Engineer: The target is the serine hydrolase RBBP9: MASPSKAVIVPGNGGGDVTTHGWYGWVKKELEKIPGFQCLAKNMPDPITARESIWLPFMETELHCDEKTIIIGHSSGAIAAMRYAETHRVYAIVLVSAYTSDLGDENERASGYFTRPWQWEKIKANCPYIVQFGSTDDPFLPWKEQQEVADRLETKLHKFTDCGHFQNTEFHELITVVKSLLKVPA

The starting design is a 69-residue minibinder: MSREEVEEAIRQAEELAREAGDGMFNFDAARFIRQVRAALGDPAALEEAVERLRAFVRDLERILRARRR

Predicted starting complex, target first:
Amino acid sequence: MASPSKAVIVPGNGGGDVTTHGWYGWVKKELEKIPGFQCLAKNMPDPITARESIWLPFMETELHCDEKTIIIGHSSGAIAAMRYAETHRVYAIVLVSAYTSDLGDENERASGYFTRPWQWEKIKANCPYIVQFGSTDDPFLPWKEQQEVADRLETKLHKFTDCGHFQNTEFHELITVVKSLLKVPA
Amino acid sequence: MSREEVEEAIRQAEELAREAGDGMFNFDAARFIRQVRAALGDPAALEEAVERLRAFVRDLERILRARRR
């Protein structure tokens, strides 16, 4: 497999600006300091519901996610990254605040991501490196669902107790992970 | 849980989300508030919903404190 040439940040739903909310802009700027490496982050279409039928084609056609891409997905973006990897080869997915169900929420249910079983083995077959960040105090997500992702995908799990939904403005550990992924032989 | 306690939790979440000045935090707060309001007729569900709303408030307070440093 070829060495990765870029990262793509897929944000959480909610209509925030990817350049100013949380750590997205900060991580993009830090990764852009790496010679020969791109980091792409765009405000997603359908930002409130994050429908699969809209986000996955956008990731392919507008974000150009391919086998040289590290997809960094946050919350709904982590869900989109996992579904994308069911059917597309990517270099890696870095999952922040991942979960597995519609959480009993009407908007999550409407997104379409939770209407069928997760194809865990297909994700692993298409994506050689799977890293995960999760926090047990996340007010949105039960730990059980975050642990399920870790178990089923056999992720390299970075587990925290005090990072909530990872909406901090700097994310140093994420930068460290991406840099380590660039050093792994293809 | 009293009505006054529920309304105070809601007001606190709304106030902090506005202070953060980020549309995504307002979207998040609205989600937790909807869950609280949907649970008003079920005491056990209400306690769980308010507990999650308060956890969101604590998370947002932590984020805002980090910004002020």
């Amino acid at each position: 497999m070829a060495s990765p040439s870029k990262a793509v940040i897929v944000p959480g739903n909610g209509g925030g600006d990817v350049t100013t909310h949380g750590w997205y802009g900060w991580v993009k700027k830090e990764l852009e300091k790496i010679p020969g490496f791109q980091c792409l982050a765009k405000n997603m279409p359908d930002p409130i519901t994050a429908r699969e039928s809209i986000w996955l084609p956008f990731m392919e056609t507008e974000l150009h996610c391919d086998e040289k891409t590290i997809i960094i997905g946050h919350s709904s973006g982590a869900i989109a990254a996992m579904r994308y990897a069911e059917t597309h080869r990517v270099y890696a997915i870095v999952l922040v605040s991942a979960y597995t169900s519609d959480l009993g929420d009407e908007n999550e249910r409407a997104s379409g991501y939770f209407t069928r079983p997760w194809q865990w083995e297909k994700i692993k077959a298409n994506c050689p490196y799977i890293v995960q960040f999760g926090s047990t105090d996340d007010p949105f997500l039960p730990w059980k669902e975050q642990q399920e992702v870790a178990d089923r995908l056999e992720t390299k799990l970075h587990k925290f107790t005090d990072c909530g939904h990872f909406q901090n403005t700097e994310f140093h550990e994420l930068i460290t992970v991406v840099k380590s992924l660039l050093k792994v032989p293809a | 849980m009293s009505r006054e306690e529920v309304e105070e939790a809601i007001r606190q979440a709304e106030e902090l989300a506005r202070e953060a000045g980020d549309g995504m935090f307002n979207f998040d707060a609205a989600r937790f508030i909807r869950q609280v309001r949907a649970a008003l007729g079920d005491p056990a569900a209400l306690e769980e919903a308010v507990e999650r709303l308060r956890a969101f408030v604590r998370d947002l307070e932590r984020i805002l404190r980090a910004r002020r440093r």

How does it sit?

Analyst: Every structure and binding effect here is computed, not measured. The binder rests mostly on target loops. Its loop residue D22, with M24 and F25 on helix 2, gathers around target H21. Further along helix 2, F27 lies against target N13, G14 and I48, while D28, R31 and F32 meet target F140. Helix 3 runs past target P139, D137, H165 and Q167.

Engineer: Label the D22->E variant as a gain, a loss or neutral for binding.

Analyst: A large predicted loss. Aspartate both hydrogen-bonds to target H21 and rests against it. Glutamate keeps only the bond, and binder M24 loses target G16. The charge is unchanged, so the extra length probably spoils the fit.

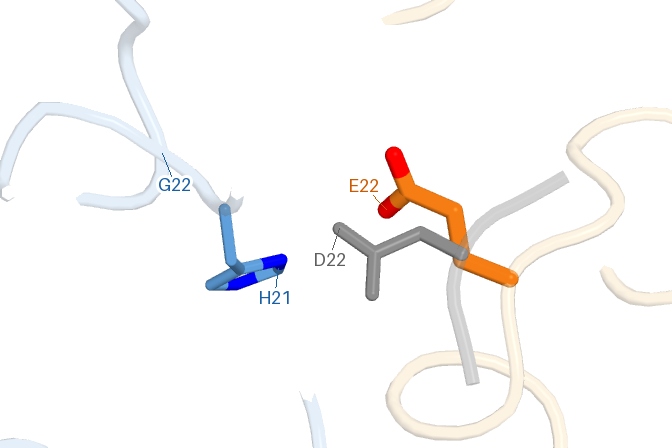
D22->E near target H21 and G22, with the old side chain gray, the new one orange and target residues blue. Dashes in these pictures mark polar contacts in a single prediction; the text goes by what most predictions agree on, which may be fewer bonds.

Engineer: Does D22->Q tend to improve or spoil binding?

Analyst: It is predicted to spoil it badly. Glutamine is longer than the aspartate that holds target H21, and uncharged. No reliable bound arrangement emerges, so there are no new contacts to compare.

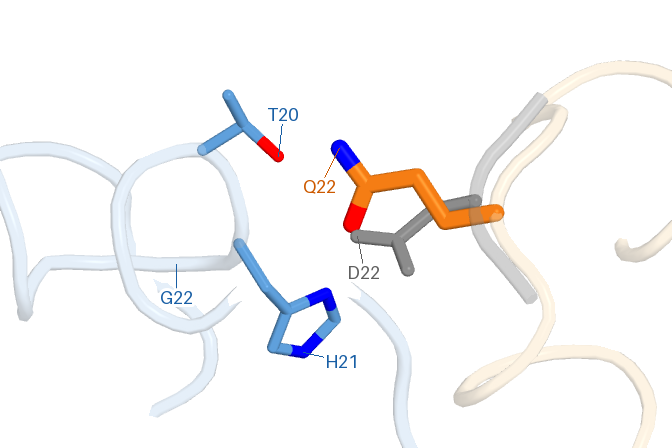
D22->Q near target T20, H21 and G22.

Engineer: Does M24->V damage the interface?

Analyst: No, predicted binding benefits, and this becomes the parent sequence. Methionine touches target G16 and H21, whereas valine touches only H21. A compact, less flexible side chain may suit this spot, though the contacts alone don't explain the gain.

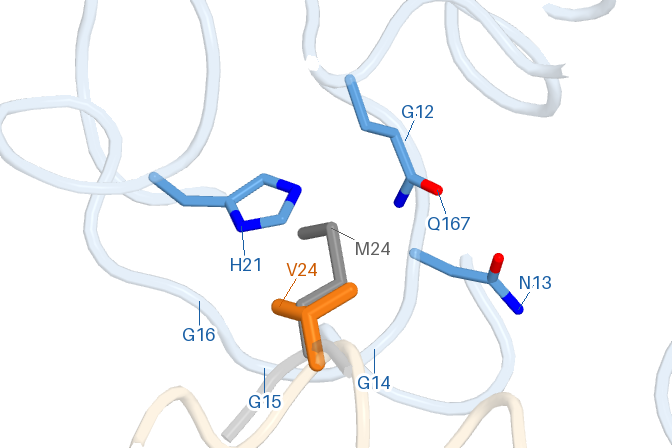
M24->V with target G12 through G16, H21 and Q167.

Engineer: Is R62->A, on helix 3, a gain, a loss or neutral?

Analyst: A large computed loss. In the parent sequence, arginine lies against target C163 and hydrogen-bonds to the backbone there and at D162. Alanine makes no lasting contact, and binder D59 also lets go of target G164 and H165. Arginine's reach and hydrogen-bond donors seem to secure this end of the helix.

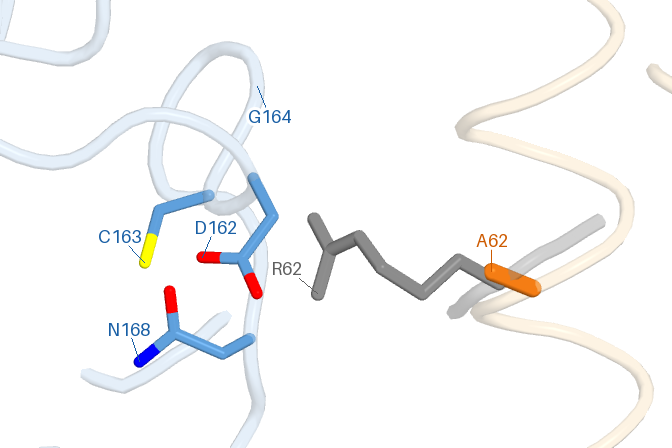
R62->A with target D162, C163, G164 and N168.

Engineer: Does A55->I improve binding or spoil it?

Analyst: Seemingly neither, by the prediction. Both side chains meet target P139 from helix 3. Binder R52 gains contact with that proline and binder R58 forms a salt bridge with target D137, but binder F56 and D59 lose their contacts. The shifts may cancel, and alanine stays.

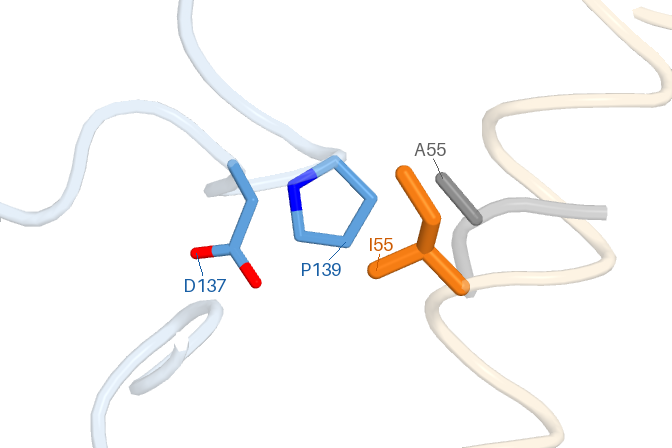
A55->I beside target D137 and P139.

Engineer: Would F27->Y harm the interface?

Analyst: No, binding is expected to hold. The ring stays against target G14 and I48, giving up target N13 while hydrogen-bonding to target N107. The trade brings no clear advantage, so phenylalanine remains.

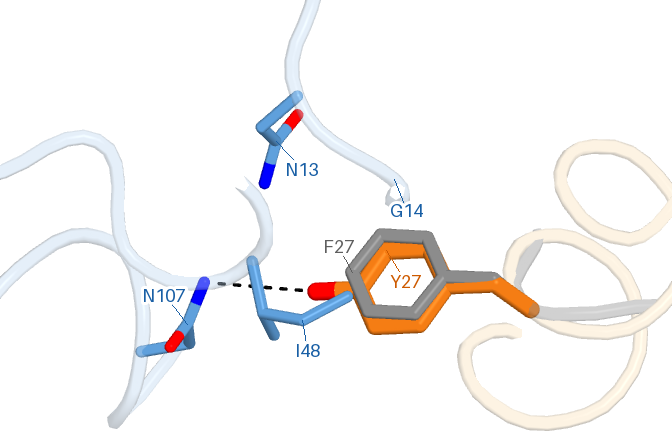
F27->Y among target N13, G14, I48 and N107.

Engineer: Gain, loss or neutral for F32->M?

Analyst: Neutral, as modelled. Methionine covers target P139 and F140 as phenylalanine does, suggesting that a flexible hydrophobic chain can replace the ring. Binder R31 loses its salt bridge to target D105 and some packing, with no evident net cost. The edit is not kept.

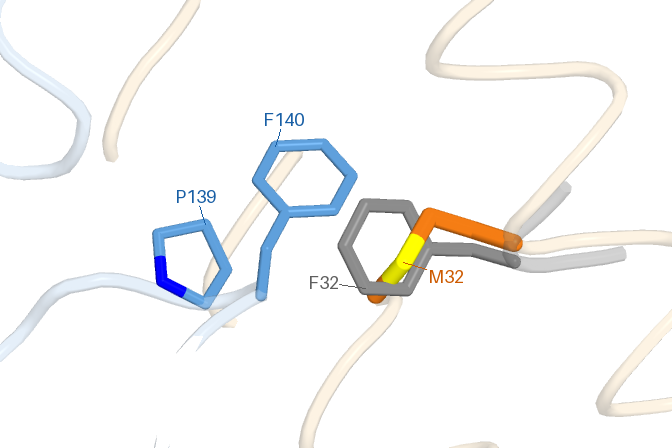
F32->M against target P139 and F140.

Engineer: Does D59->N tend to help or hurt?

Analyst: It is predicted to do neither. Aspartate touches target G164 and hydrogen-bonds to the backbone of target H165, while asparagine only grazes that area. Other contacts rearrange, perhaps in compensation: binder R62 exchanges target C163 for a salt bridge with D137, and binder R67 reaches target T169. Aspartate stays.

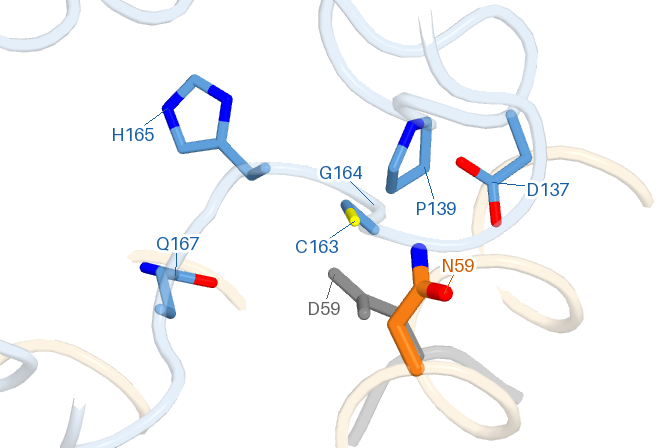
D59->N near target D137, P139, G164 and H165.

Engineer: Does F27->H damage the interface?

Analyst: No, modelled binding holds, though the parent sequence is unchanged. Histidine loses target N13 but keeps G14 and I48, so a smaller, more polar ring appears sufficient.

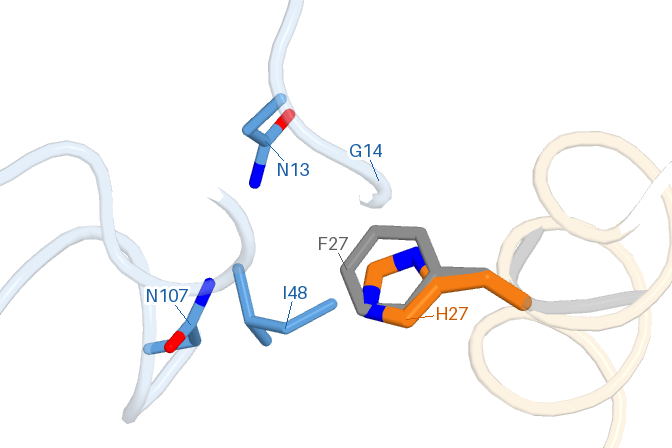
F27->H among target N13, G14, I48 and N107.

Engineer: How would you label F56->W?

Analyst: Neutral in the prediction. The larger ring on helix 3 spreads from target P139 onto F140 as well. However, binder A55 loses target P139 and binder D59 loses target G164. The bulk seems merely to redistribute contact, and is not carried forward.

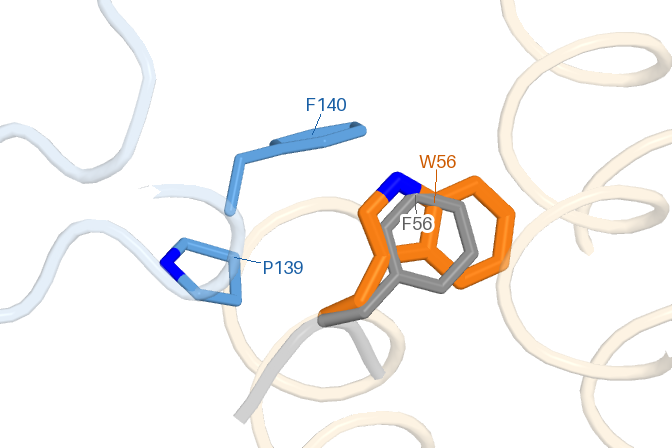
F56->W against target P139 and F140.

Engineer: Does R52->E improve or spoil binding?

Analyst: It spoils predicted binding severely, leaving no trustworthy placement. This helix 3 arginine only brushes target P139, so its contacts don't explain that. One possibility is that the reversed charge is unwelcome near acidic target residues such as D137.

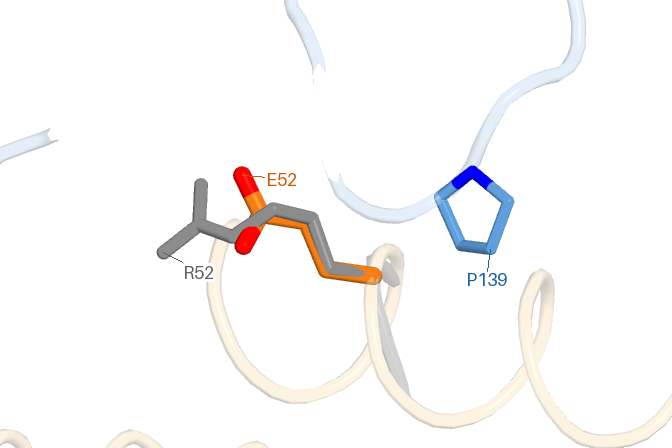
R52->E near target P139, with the variant laid onto the pose of the parent sequence.

Engineer: Can you tell me whether D59->Y harms the interface?

Analyst: Yes, computed binding suffers greatly. Tyrosine keeps the contacts with target G164 and H165, and adds target P139 and a hydrogen bond to Q167. Binder A55 and R62 lose contacts, but they lose the same ones with the tolerated asparagine. Tyrosine may be too bulky, though the contacts give no clear cause.

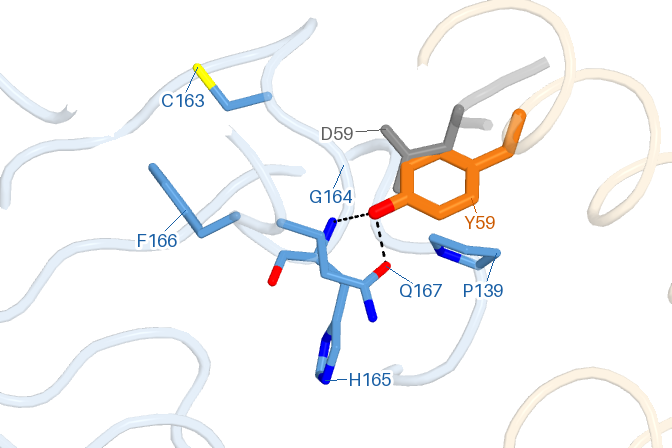
D59->Y with target P139, G164, H165 and Q167.

Engineer: Label F27->P as gain, loss or neutral.

Analyst: A large predicted loss. The ring's contacts with target N13, G14 and I48 vanish, and binder D22 and V24 come away from target H21. Proline lacks the flat aromatic face of phenylalanine, tyrosine and histidine, and with no backbone NH it may also distort helix 2.

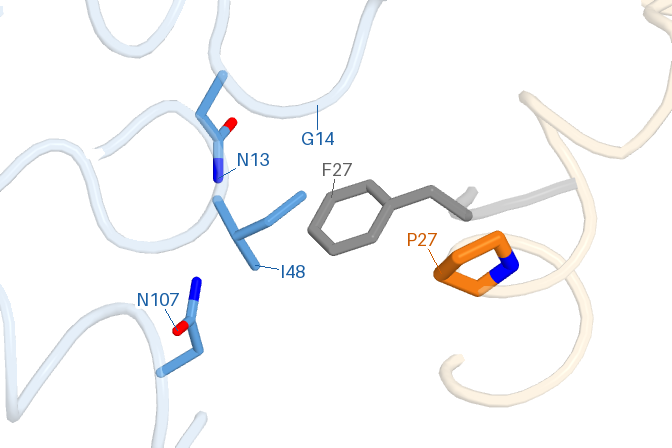
F27->P among target N13, G14, I48 and N107.

Engineer: Does R31->E tend to strengthen or weaken binding?

Analyst: It is expected to weaken it sharply. Arginine lies on target F140 and forms salt bridges with target D105 and E108. The variant finds no dependable pose, plausibly because those two acids repel glutamate.

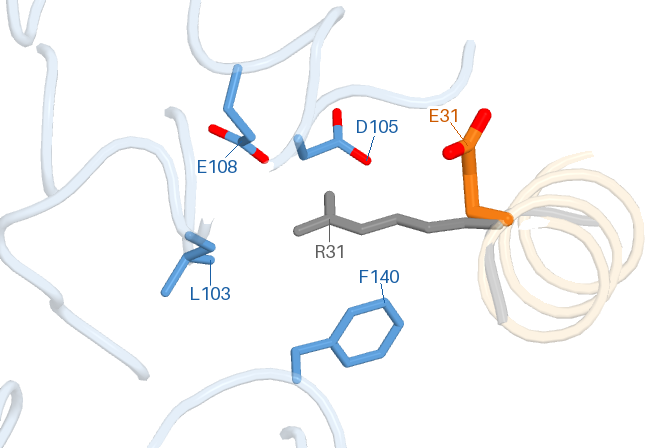
R31->E near target L103, D105, E108 and F140, with the variant laid onto the pose of the parent sequence.

Engineer: Would D22->H damage the interface?

Analyst: Yes, predicted binding suffers heavily, and no convincing complex forms. With glutamate and glutamine also faring badly, the fit against target H21 seems to need aspartate's particular size, perhaps together with its charge.

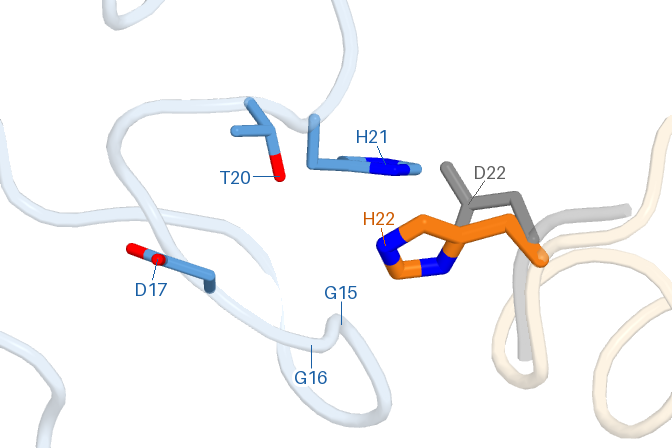
D22->H near target G15, G16, D17, T20 and H21.

Engineer: Is D28->Q a gain, a loss or neutral?

Analyst: A predicted gain, and it joins V24 in the parent sequence. Like aspartate, glutamine rests on target F140 and hydrogen-bonds to target Q167. Binder R62 trades target C163 for a salt bridge with D137, but that also happens in variants that don't improve. A neutral amide may simply be easier to bury beside an aromatic ring.

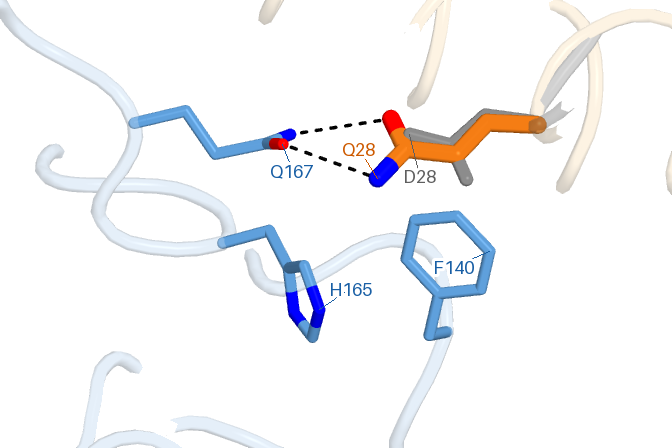
D28->Q with target F140, H165 and Q167.

Engineer: Does Q28->K then improve or spoil binding?

Analyst: It spoils modelled binding by a wide margin, so glutamine stays. Lysine still touches target F140 but drops the hydrogen bond to target Q167, and binder D22 and F25 lose target H21. Aspartate and glutamine can both accept a hydrogen bond, which lysine's side chain cannot, and that may be the difference.

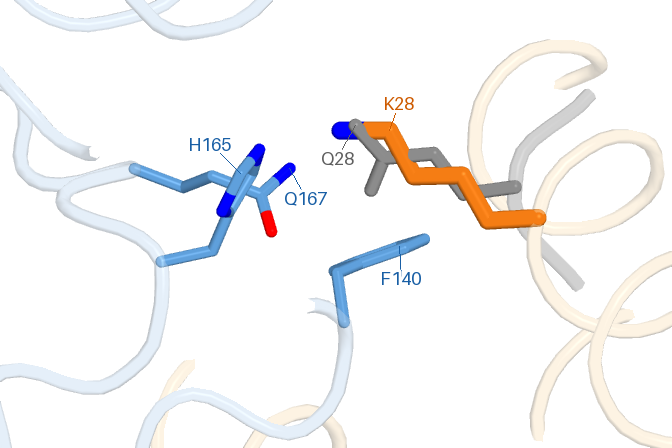
Q28->K with target F140, H165 and Q167.

Engineer: With Q28 in place, does F27->Y harm the interface?

Analyst: No, predicted binding holds again. Tyrosine keeps target G14 and I48 and now hydrogen-bonds to both target N13 and N107. Those bonds may only repay the cost of taking the hydroxyl out of water. Phenylalanine is retained.

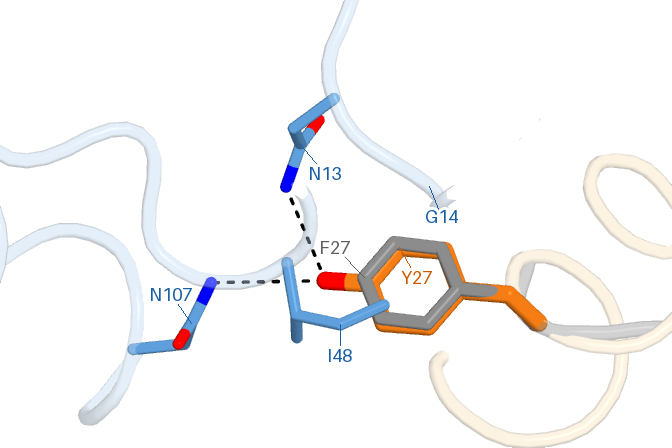
F27->Y in the Q28 design, among target N13, G14, I48 and N107.

Engineer: Which design comes out best overall?

Analyst: The M24->V/D28->Q variant, which is predicted to bind far better than the start and has a confidently modelled interface: MSREEVEEAIRQAEELAREAGDGVFNFQAARFIRQVRAALGDPAALEEAVERLRAFVRDLERILRARRR

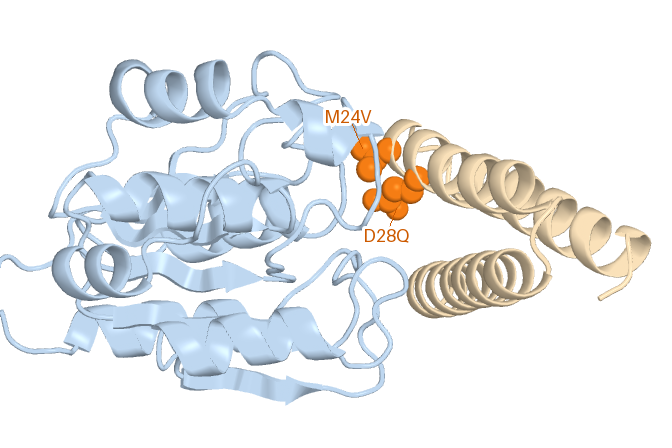
The whole final complex, with the target pale blue, the binder pale orange and the side chains from M24->V/D28->Q as orange spheres.

Engineer: What does this target want from a binder?

Analyst: Around target H21, the predictions favor aspartate at binder position 22 and a compact valine at 24. They favor an aromatic ring at 27 against target G14 and I48, and glutamine at 28 between target F140 and Q167. Arginine is preferred at 31, facing target D105 and E108, and at 62, within reach of target D137. Binder positions 32, 55 and 56 cover target P139 with hydrophobic side chains and allow some variety, while 59 suits a small polar residue.

The predictions argue against replacing binder D22, or placing glutamate at 31 or 52, proline at 27, lysine at 28, tyrosine at 59 or alanine at 62. They favor matching size and charge to each site over simply adding contacts.